Nanobody design against an (S)-ureidoglycine aminohydrolase cupin domain-containing protein

The target, from Hyphomicrobiales: MADIATPAVHSLRLQSSLKIGDGTPTGADNLYTDPAGELSVGYWVSDVTSMPVNYTEDEVCVILEGRVRLTAADGASETYGPGDHFFIPSGFSGTWETLEPIRKLYVIREKLTV

The starting nanobody, numbered sequentially like the target: QVQLVESGGGLVQAGGSLRLSCAASGYTSSIEAVGWFRQAPGKEREGVAAMVISTGYTLYADSVKGRFTISRDKGKNTVYLQMDSLKPEDTATYYCAARLFGEGQGGFRQWGQGTQVTVSS

Predicted structure:
């Protein structure tokens, strides 16, 4: 195997062993966070739930398992299932309703500020 | 899932020092960043300092740069705010808060109950 100093190729794959129904209402397998905490990439799981959301971050979601309905503040809604991918911009407000236990890949961007 | 408890507040004379602690419990591996915030009577809550837990990156409000230092205890789930050269305007209730991985709902979501810091002249 290539040693730590000069690996020719190591895996660039995103993989997670998180499982739906783990008993955890929220669970993340975060694979990357940049040094300043602005960008993160990982997997997230949740059971069936409904929660209000007010995004201050940008998020790309890829649904791997489960189903979610997003409803915007004006009442417009969309439902996403396995294989669907979407973008939630900063400033989005509404409701995240997990309809079936879910596993998603996320890419989240939010500048850390005080 | 994640609980935060502040301690270390109290009464101190201007020019003095105080160290606040924020002890985290529960699913602490989900914590991406910890921040310290404060609120004086009649004022809006404001950010004071923050740290990205995995990298150690830190930020400070301009009003506390050079006087306050955020740190954490390696191997323990405790974050500290060292406050030196305290001024009466630093008087406030201080809160710690956490930003969690994979949470698509906004910045800092988990908050402690707060600890009072009073700086007398």

All structures and binding outcomes here were computed, and none was measured experimentally.

1. The first candidate carried the swap Gly107Val in CDR3, where glycine's backbone hydrogen-bonded to target Thr56. The predicted interface became weaker than that of the template (the best design so far, here the starting nanobody). No reliable binding arrangement emerged, perhaps because branched valine restricted the backbone that glycine allowed.

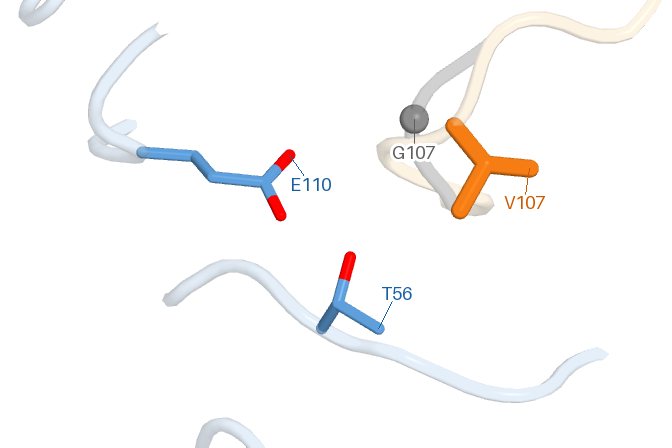
Gly107Val near target Thr56 and Glu110, with the old side chain gray, the new one orange and target residues blue. These views use one predicted model apiece and draw its polar contacts as dashes; some don't hold up in repeat predictions, and the text doesn't count them.

2. Val52Phe enlarged a CDR2 residue that rested against target Gly37. Predicted binding trailed the template's. The binder's placement became uncertain, suggesting too little room for a ring beside that target loop.

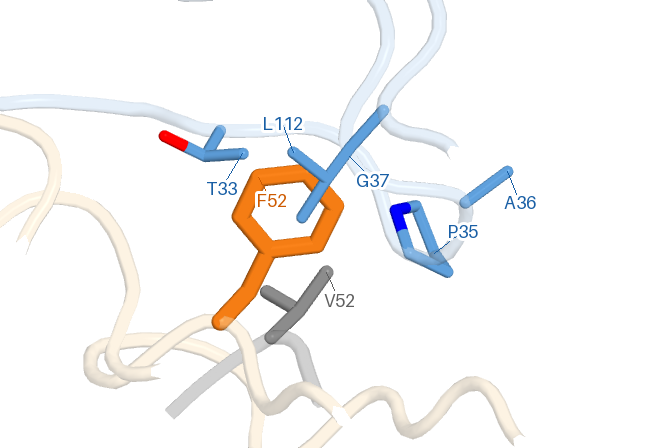
Val52Phe with target Thr33, Pro35, Ala36, Gly37 and Leu112.

3. Phe101Met+Gln105Phe changed CDR3, where Phe101 touched target Asn30, and Gln105 touched target Val53 and bonded through its backbone to Glu57. The candidate likely ranked alongside the template, which stayed. Met101 additionally reached target Ser40, Tyr106 and Ile108, and Phe105 lay against Pro52, Val53 and Asn54. Lost polar contacts, including binder Arg99's salt bridge to target Glu110, may have offset this packing.

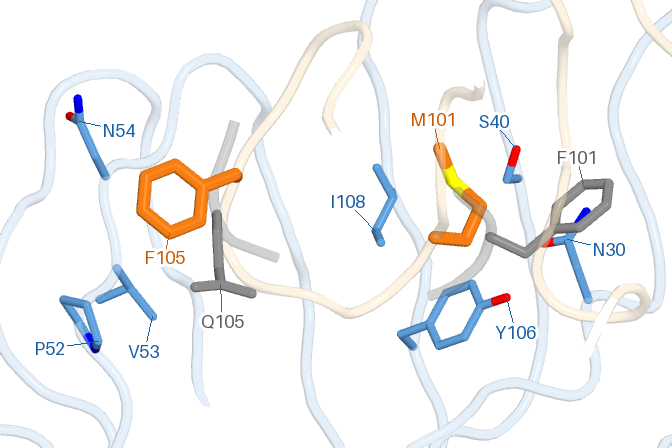
Phe101Met+Gln105Phe with target Asn30, Val53, Asn54 and Tyr106.

4. Met51Leu+Leu59Trp altered CDR2, where Met51 had no consistent partner and Leu59 lay against target Leu112, Thr113 and Val114. Predicted binding suffered greatly, and no dependable complex was obtained. Tryptophan may have crowded the target's C-terminal tail, or leucine may have disturbed the nanobody itself.

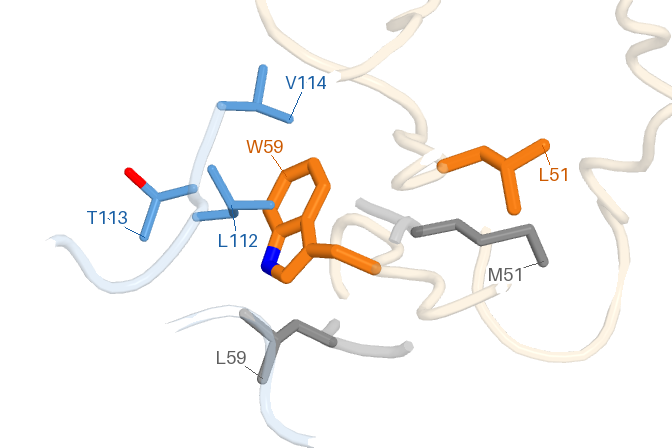
Met51Leu+Leu59Trp with target Leu112, Thr113 and Val114.

5. Gly102Thr replaced a CDR3 glycine that grazed target Trp44, Lys104, Tyr106 and Ile108. The modelled interface became neither stronger nor weaker, and the swap was dropped. Binder Glu103 settled against target Trp44 and Met51, but threonine only brushed Trp44 and Glu57, apparently adding little itself.

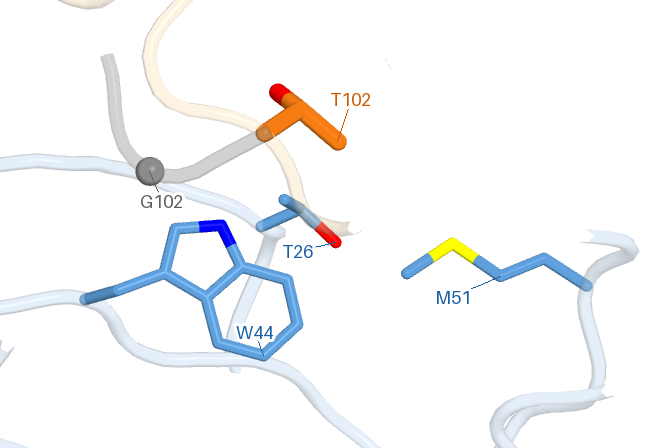
Gly102Thr near target Thr26, Trp44 and Met51, with the old binder overlaid on the new pose.

6. Glu32Leu removed a CDR1 charge that lay loosely beside target Thr33, Gly37 and Ser40. Predicted binding resembled that of the template, which was kept. Leucine stayed peripheral too, and small gains elsewhere may have balanced the loss of binder Arg99's bonds to the target backbone.

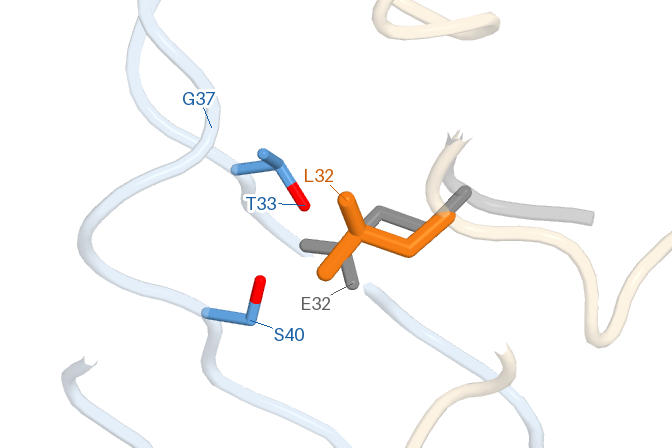
Glu32Leu with target Thr33, Gly37 and Ser40.

7. Tyr57Arg replaced a CDR2 ring that covered target Pro35 and Ala36. The candidate likely ranked below the template. Arginine retained only Ala36, and binder Thr55 and Arg99 lost bonds to the target backbone. A flat ring probably suited the nonpolar proline better than a flexible, charged chain.

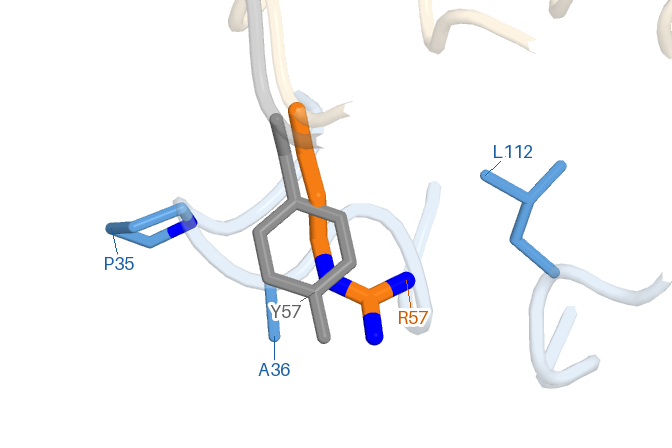
Tyr57Arg with target Pro35, Ala36 and Leu112.

8. Phe101Leu+Glu103Ala shrank CDR3 residues that respectively touched target Asn30 and skimmed Thr26 and Trp44. Predicted binding improved, and this became the template. Leu101 met target Ala28, Asn30 and Tyr106, Ala103 met Trp96, and binder Gly104 added a backbone bond to target Glu57. Together, the smaller side chains perhaps let the loop sit deeper against the target's strands.

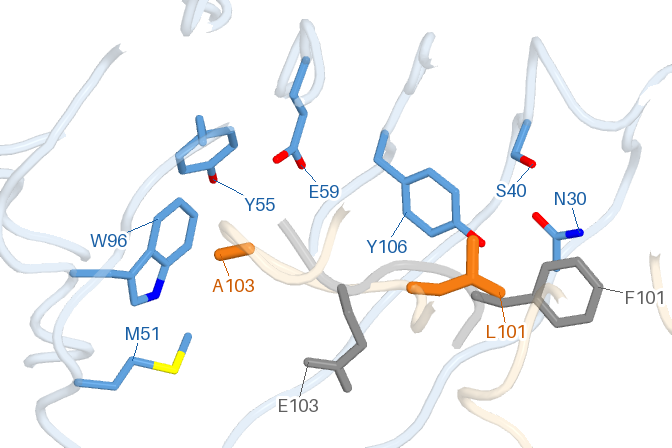
Phe101Leu+Glu103Ala with target Asn30, Trp96 and Tyr106.

9. Val52Ala+Ser54Gly+Leu101Phe+Ala103Glu trimmed CDR2 and reversed the preceding swaps. Val52 had touched target Thr33 and Gly37, Ser54 had grazed Thr33, and Leu101 and Ala103 sat as just described. The computed interface became weaker. Phe101 stayed well packed and Glu103 hydrogen-bonded to target Trp44, but the Trp96 contact disappeared, and Ala52 and Gly54 offered little. A looser CDR2 may have contributed, although no single swap could be blamed.

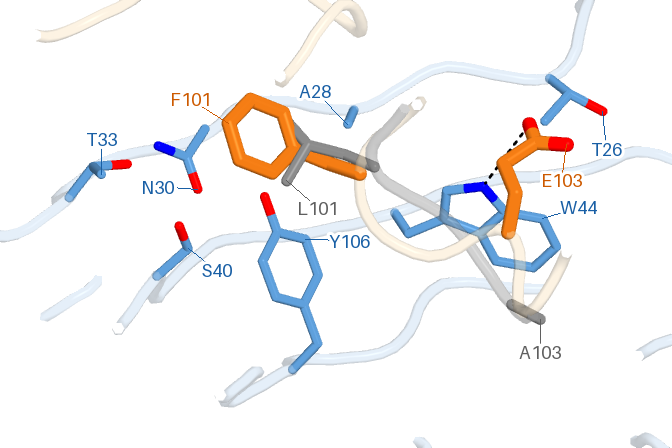
Leu101Phe and Ala103Glu with target Ala28, Asn30, Trp44 and Tyr106.

10. Glu32Leu returned on the newer template, where glutamate still skirted target Thr33, Gly37 and Ser40. Predicted binding matched the template's, and the swap was set aside. Leucine now lay against Thr33, but binder Arg99 lost its bond to target Gly37, suggesting another even trade.

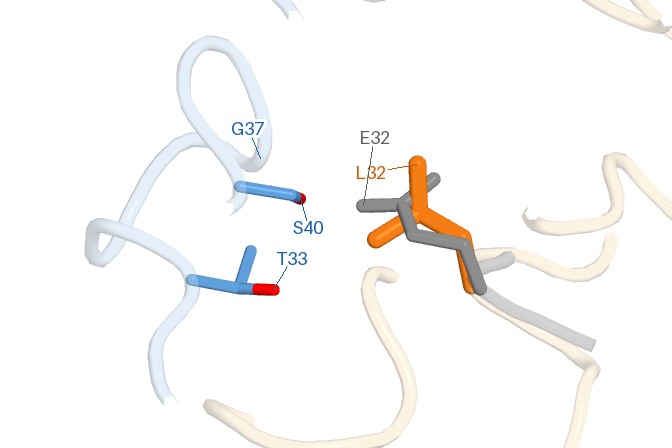
Glu32Leu on the newer template, with target Thr33, Gly37 and Ser40.

11. Ser30Thr added a methyl group to a CDR1 residue in faint contact with target Ala28. The candidate likely ranked above the template and replaced it. Threonine nestled against target Gly27, while binder Ser29 gained a hydrogen bond to the backbone of target Ala28. The methyl plausibly filled the space left open by the target's glycine.

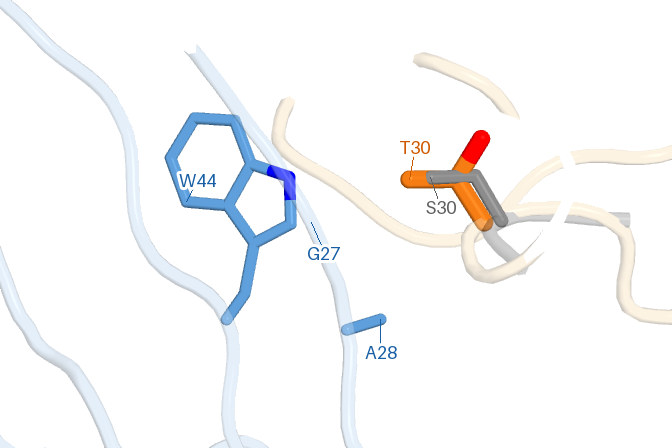
Ser30Thr with target Gly27, Ala28 and Trp44.

12. Gly104Glu changed a CDR3 glycine whose backbone bonded to target Tyr55 and Glu57. Predicted binding suffered severely. Glutamate only grazed target Met51 and Glu57, and both binder residues 104 and 105 lost their backbone bonds. Added bulk and a negative charge beside Glu57 probably pushed the loops apart.

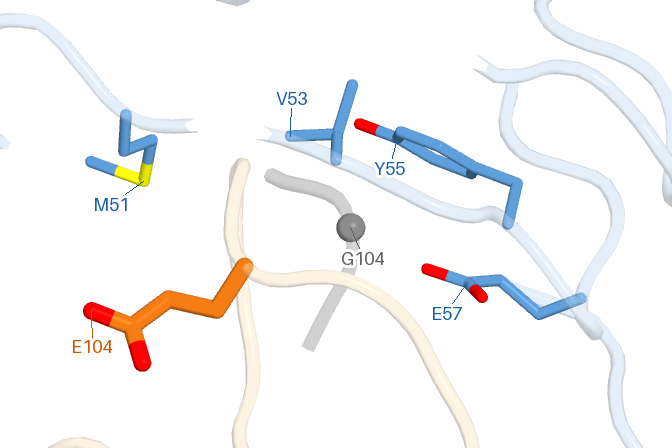
Gly104Glu with target Met51, Tyr55 and Glu57.

13. Glu32Asp+Ser54Ala+Leu59Phe+Phe108Trp spanned all the CDRs. Glu32 lay loosely near target Thr33, Gly37 and Ser40, and Ser54 near Asn30 and Thr33; Leu59 covered the target's tail from Leu112 to Val114, and Phe108 touched Leu112. The predicted interface became stronger, and all four swaps entered the template. Phe59 bridged target Ala36, Leu112 and Val114, while Trp108 kept Leu112 and hydrogen-bonded to the backbone of Thr113. Asp32 and Ala54 made only light contact, so a better hold on the tail was a plausible, though untested, explanation.

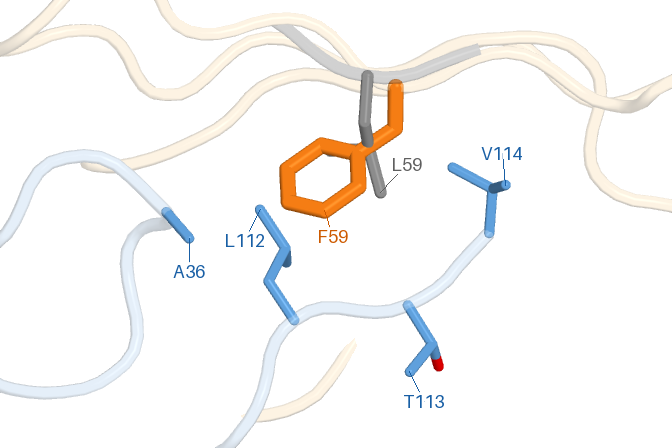
Leu59Phe with target Ala36, Leu112, Thr113 and Val114.

14. Ala103Tyr+Gly106Ala enlarged CDR3 residues that respectively touched target Trp96 and made a backbone bond to Glu57. Predicted binding fell far behind the template's. Ala106 preserved its bond, but Tyr103 lay against target Thr26 and Trp44 instead, and binder Gly104 lost its bonds to target Tyr55 and Glu57. The combined bulk probably displaced the loop.

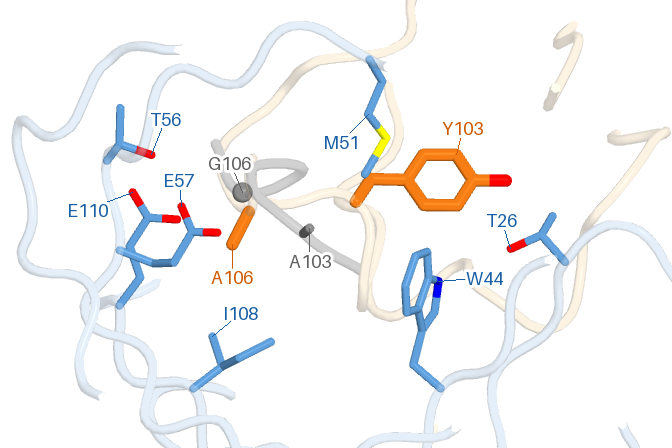
Ala103Tyr+Gly106Ala with target Thr26, Trp44 and Glu57.

15. Gly56Phe placed a ring at a CDR2 position with no lasting target contact. The candidate likely ranked above the template and succeeded it. Phenylalanine found no consistent partner either, so the contacts did not explain the gain.

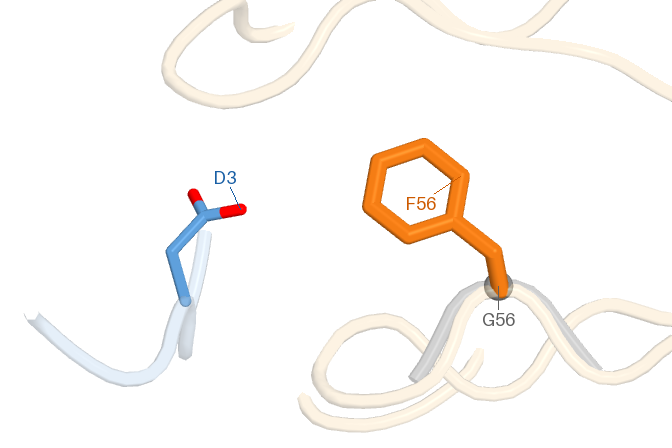
Gly56Phe with target Asp3.

16. Thr30Ser+Ala54Gly removed a methyl group from each of CDR1 and CDR2, where the current template touched target Gly27 and Ile4, respectively. Predicted binding suffered heavily. Ser30 merely brushed target Thr26 to Ala28, Gly54 lost contact, and binder Arg99's salt bridge disappeared. The serine result agreed with candidate 11, though both losses of packing may have mattered.

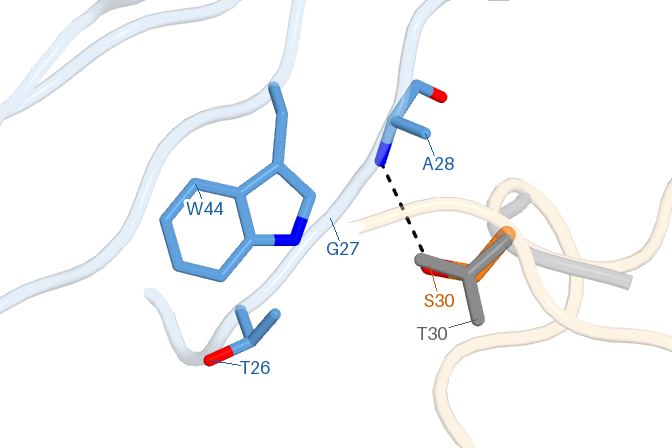
Thr30Ser with target Thr26, Gly27, Ala28 and Trp44.

17. Ala54Thr+Gly102Tyr enlarged the CDR2 alanine beside target Ile4 and the CDR3 glycine loosely bordered by target Trp44, Glu57, Glu59, Lys104 and Ile108. The modelled interface became much weaker. Thr54 left Ile4, Tyr102 lay against target Thr26, and binder Arg99 and Gln105 lost their respective links to target Glu110 and Glu57. Since threonine had been tolerated at 102, tyrosine was perhaps too large, but Thr54 could also have been responsible.

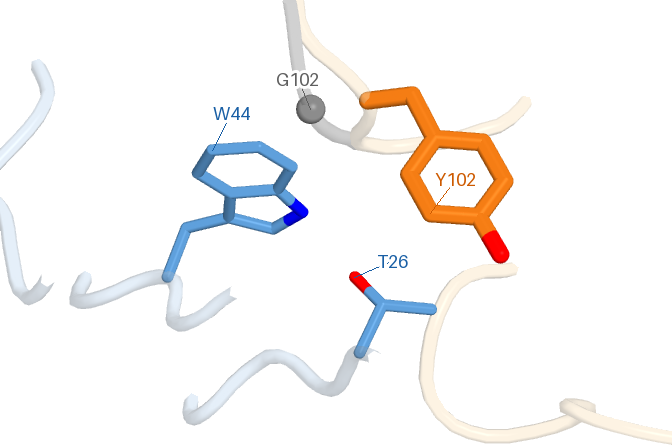
Gly102Tyr with target Thr26 and Trp44.

18. Ile31Met+Trp108Leu changed CDR1 and CDR3. Ile31 touched target Met1 and paired its backbone with Ala2, while Trp108 touched target Leu112 and bonded to Thr113. Predicted binding resembled that of the template, which remained. Met31 lost contact, Leu108 retained only Leu112, and binder Gly107 lost its bond to target Thr56, so these lost interactions appeared dispensable.

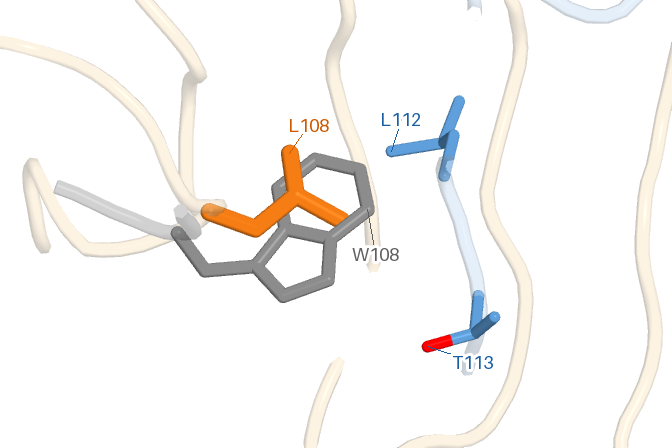
Trp108Leu with target Leu112 and Thr113.

The best design was candidate 15, predicted to bind far better than the starting nanobody, with a confidently modelled interface. It carried Ser30Thr+Glu32Asp+Ser54Ala+Gly56Phe+Leu59Phe+Phe101Leu+Glu103Ala+Phe108Trp.

Its sequence: QVQLVESGGGLVQAGGSLRLSCAASGYTSTIDAVGWFRQAPGKEREGVAAMVIATFYTFYADSVKGRFTISRDKGKNTVYLQMDSLKPEDTATYYCAARLLGAGQGGWRQWGQGTQVTVSS

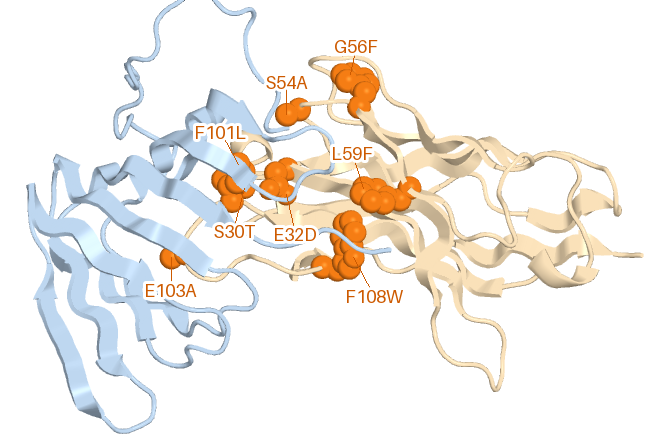
The final complex, with the target pale blue, the binder pale orange and side chains changed from the start as orange spheres.

The predictions favored a compact CDR3. Binder Leu101 and Ala103 together suited the target's strands and Trp96, while glycines at 104, 106 and 107 accompanied backbone bonding to target Tyr55, Thr56 and Glu57. Binder Arg99 paired with target Glu110, although that salt bridge was not always essential.

Elsewhere, they favored closely fitted, largely nonpolar groups: binder Thr30 against target Gly27, Val52 against Gly37, Ala54 against Ile4, and Tyr57 over Pro35. Binder Phe59 and a hydrophobic residue at 108 held target Leu112, and Phe56 helped for unexplained reasons. Binder position 32 was permissive.

The predictions argued against valine at binder position 107, glutamate at 104, phenylalanine at 52 and arginine at 57. Tyrosine at 102 or 103, tryptophan at 59, and glycine or threonine at 54 also warranted caution, though each was tried only alongside other swaps.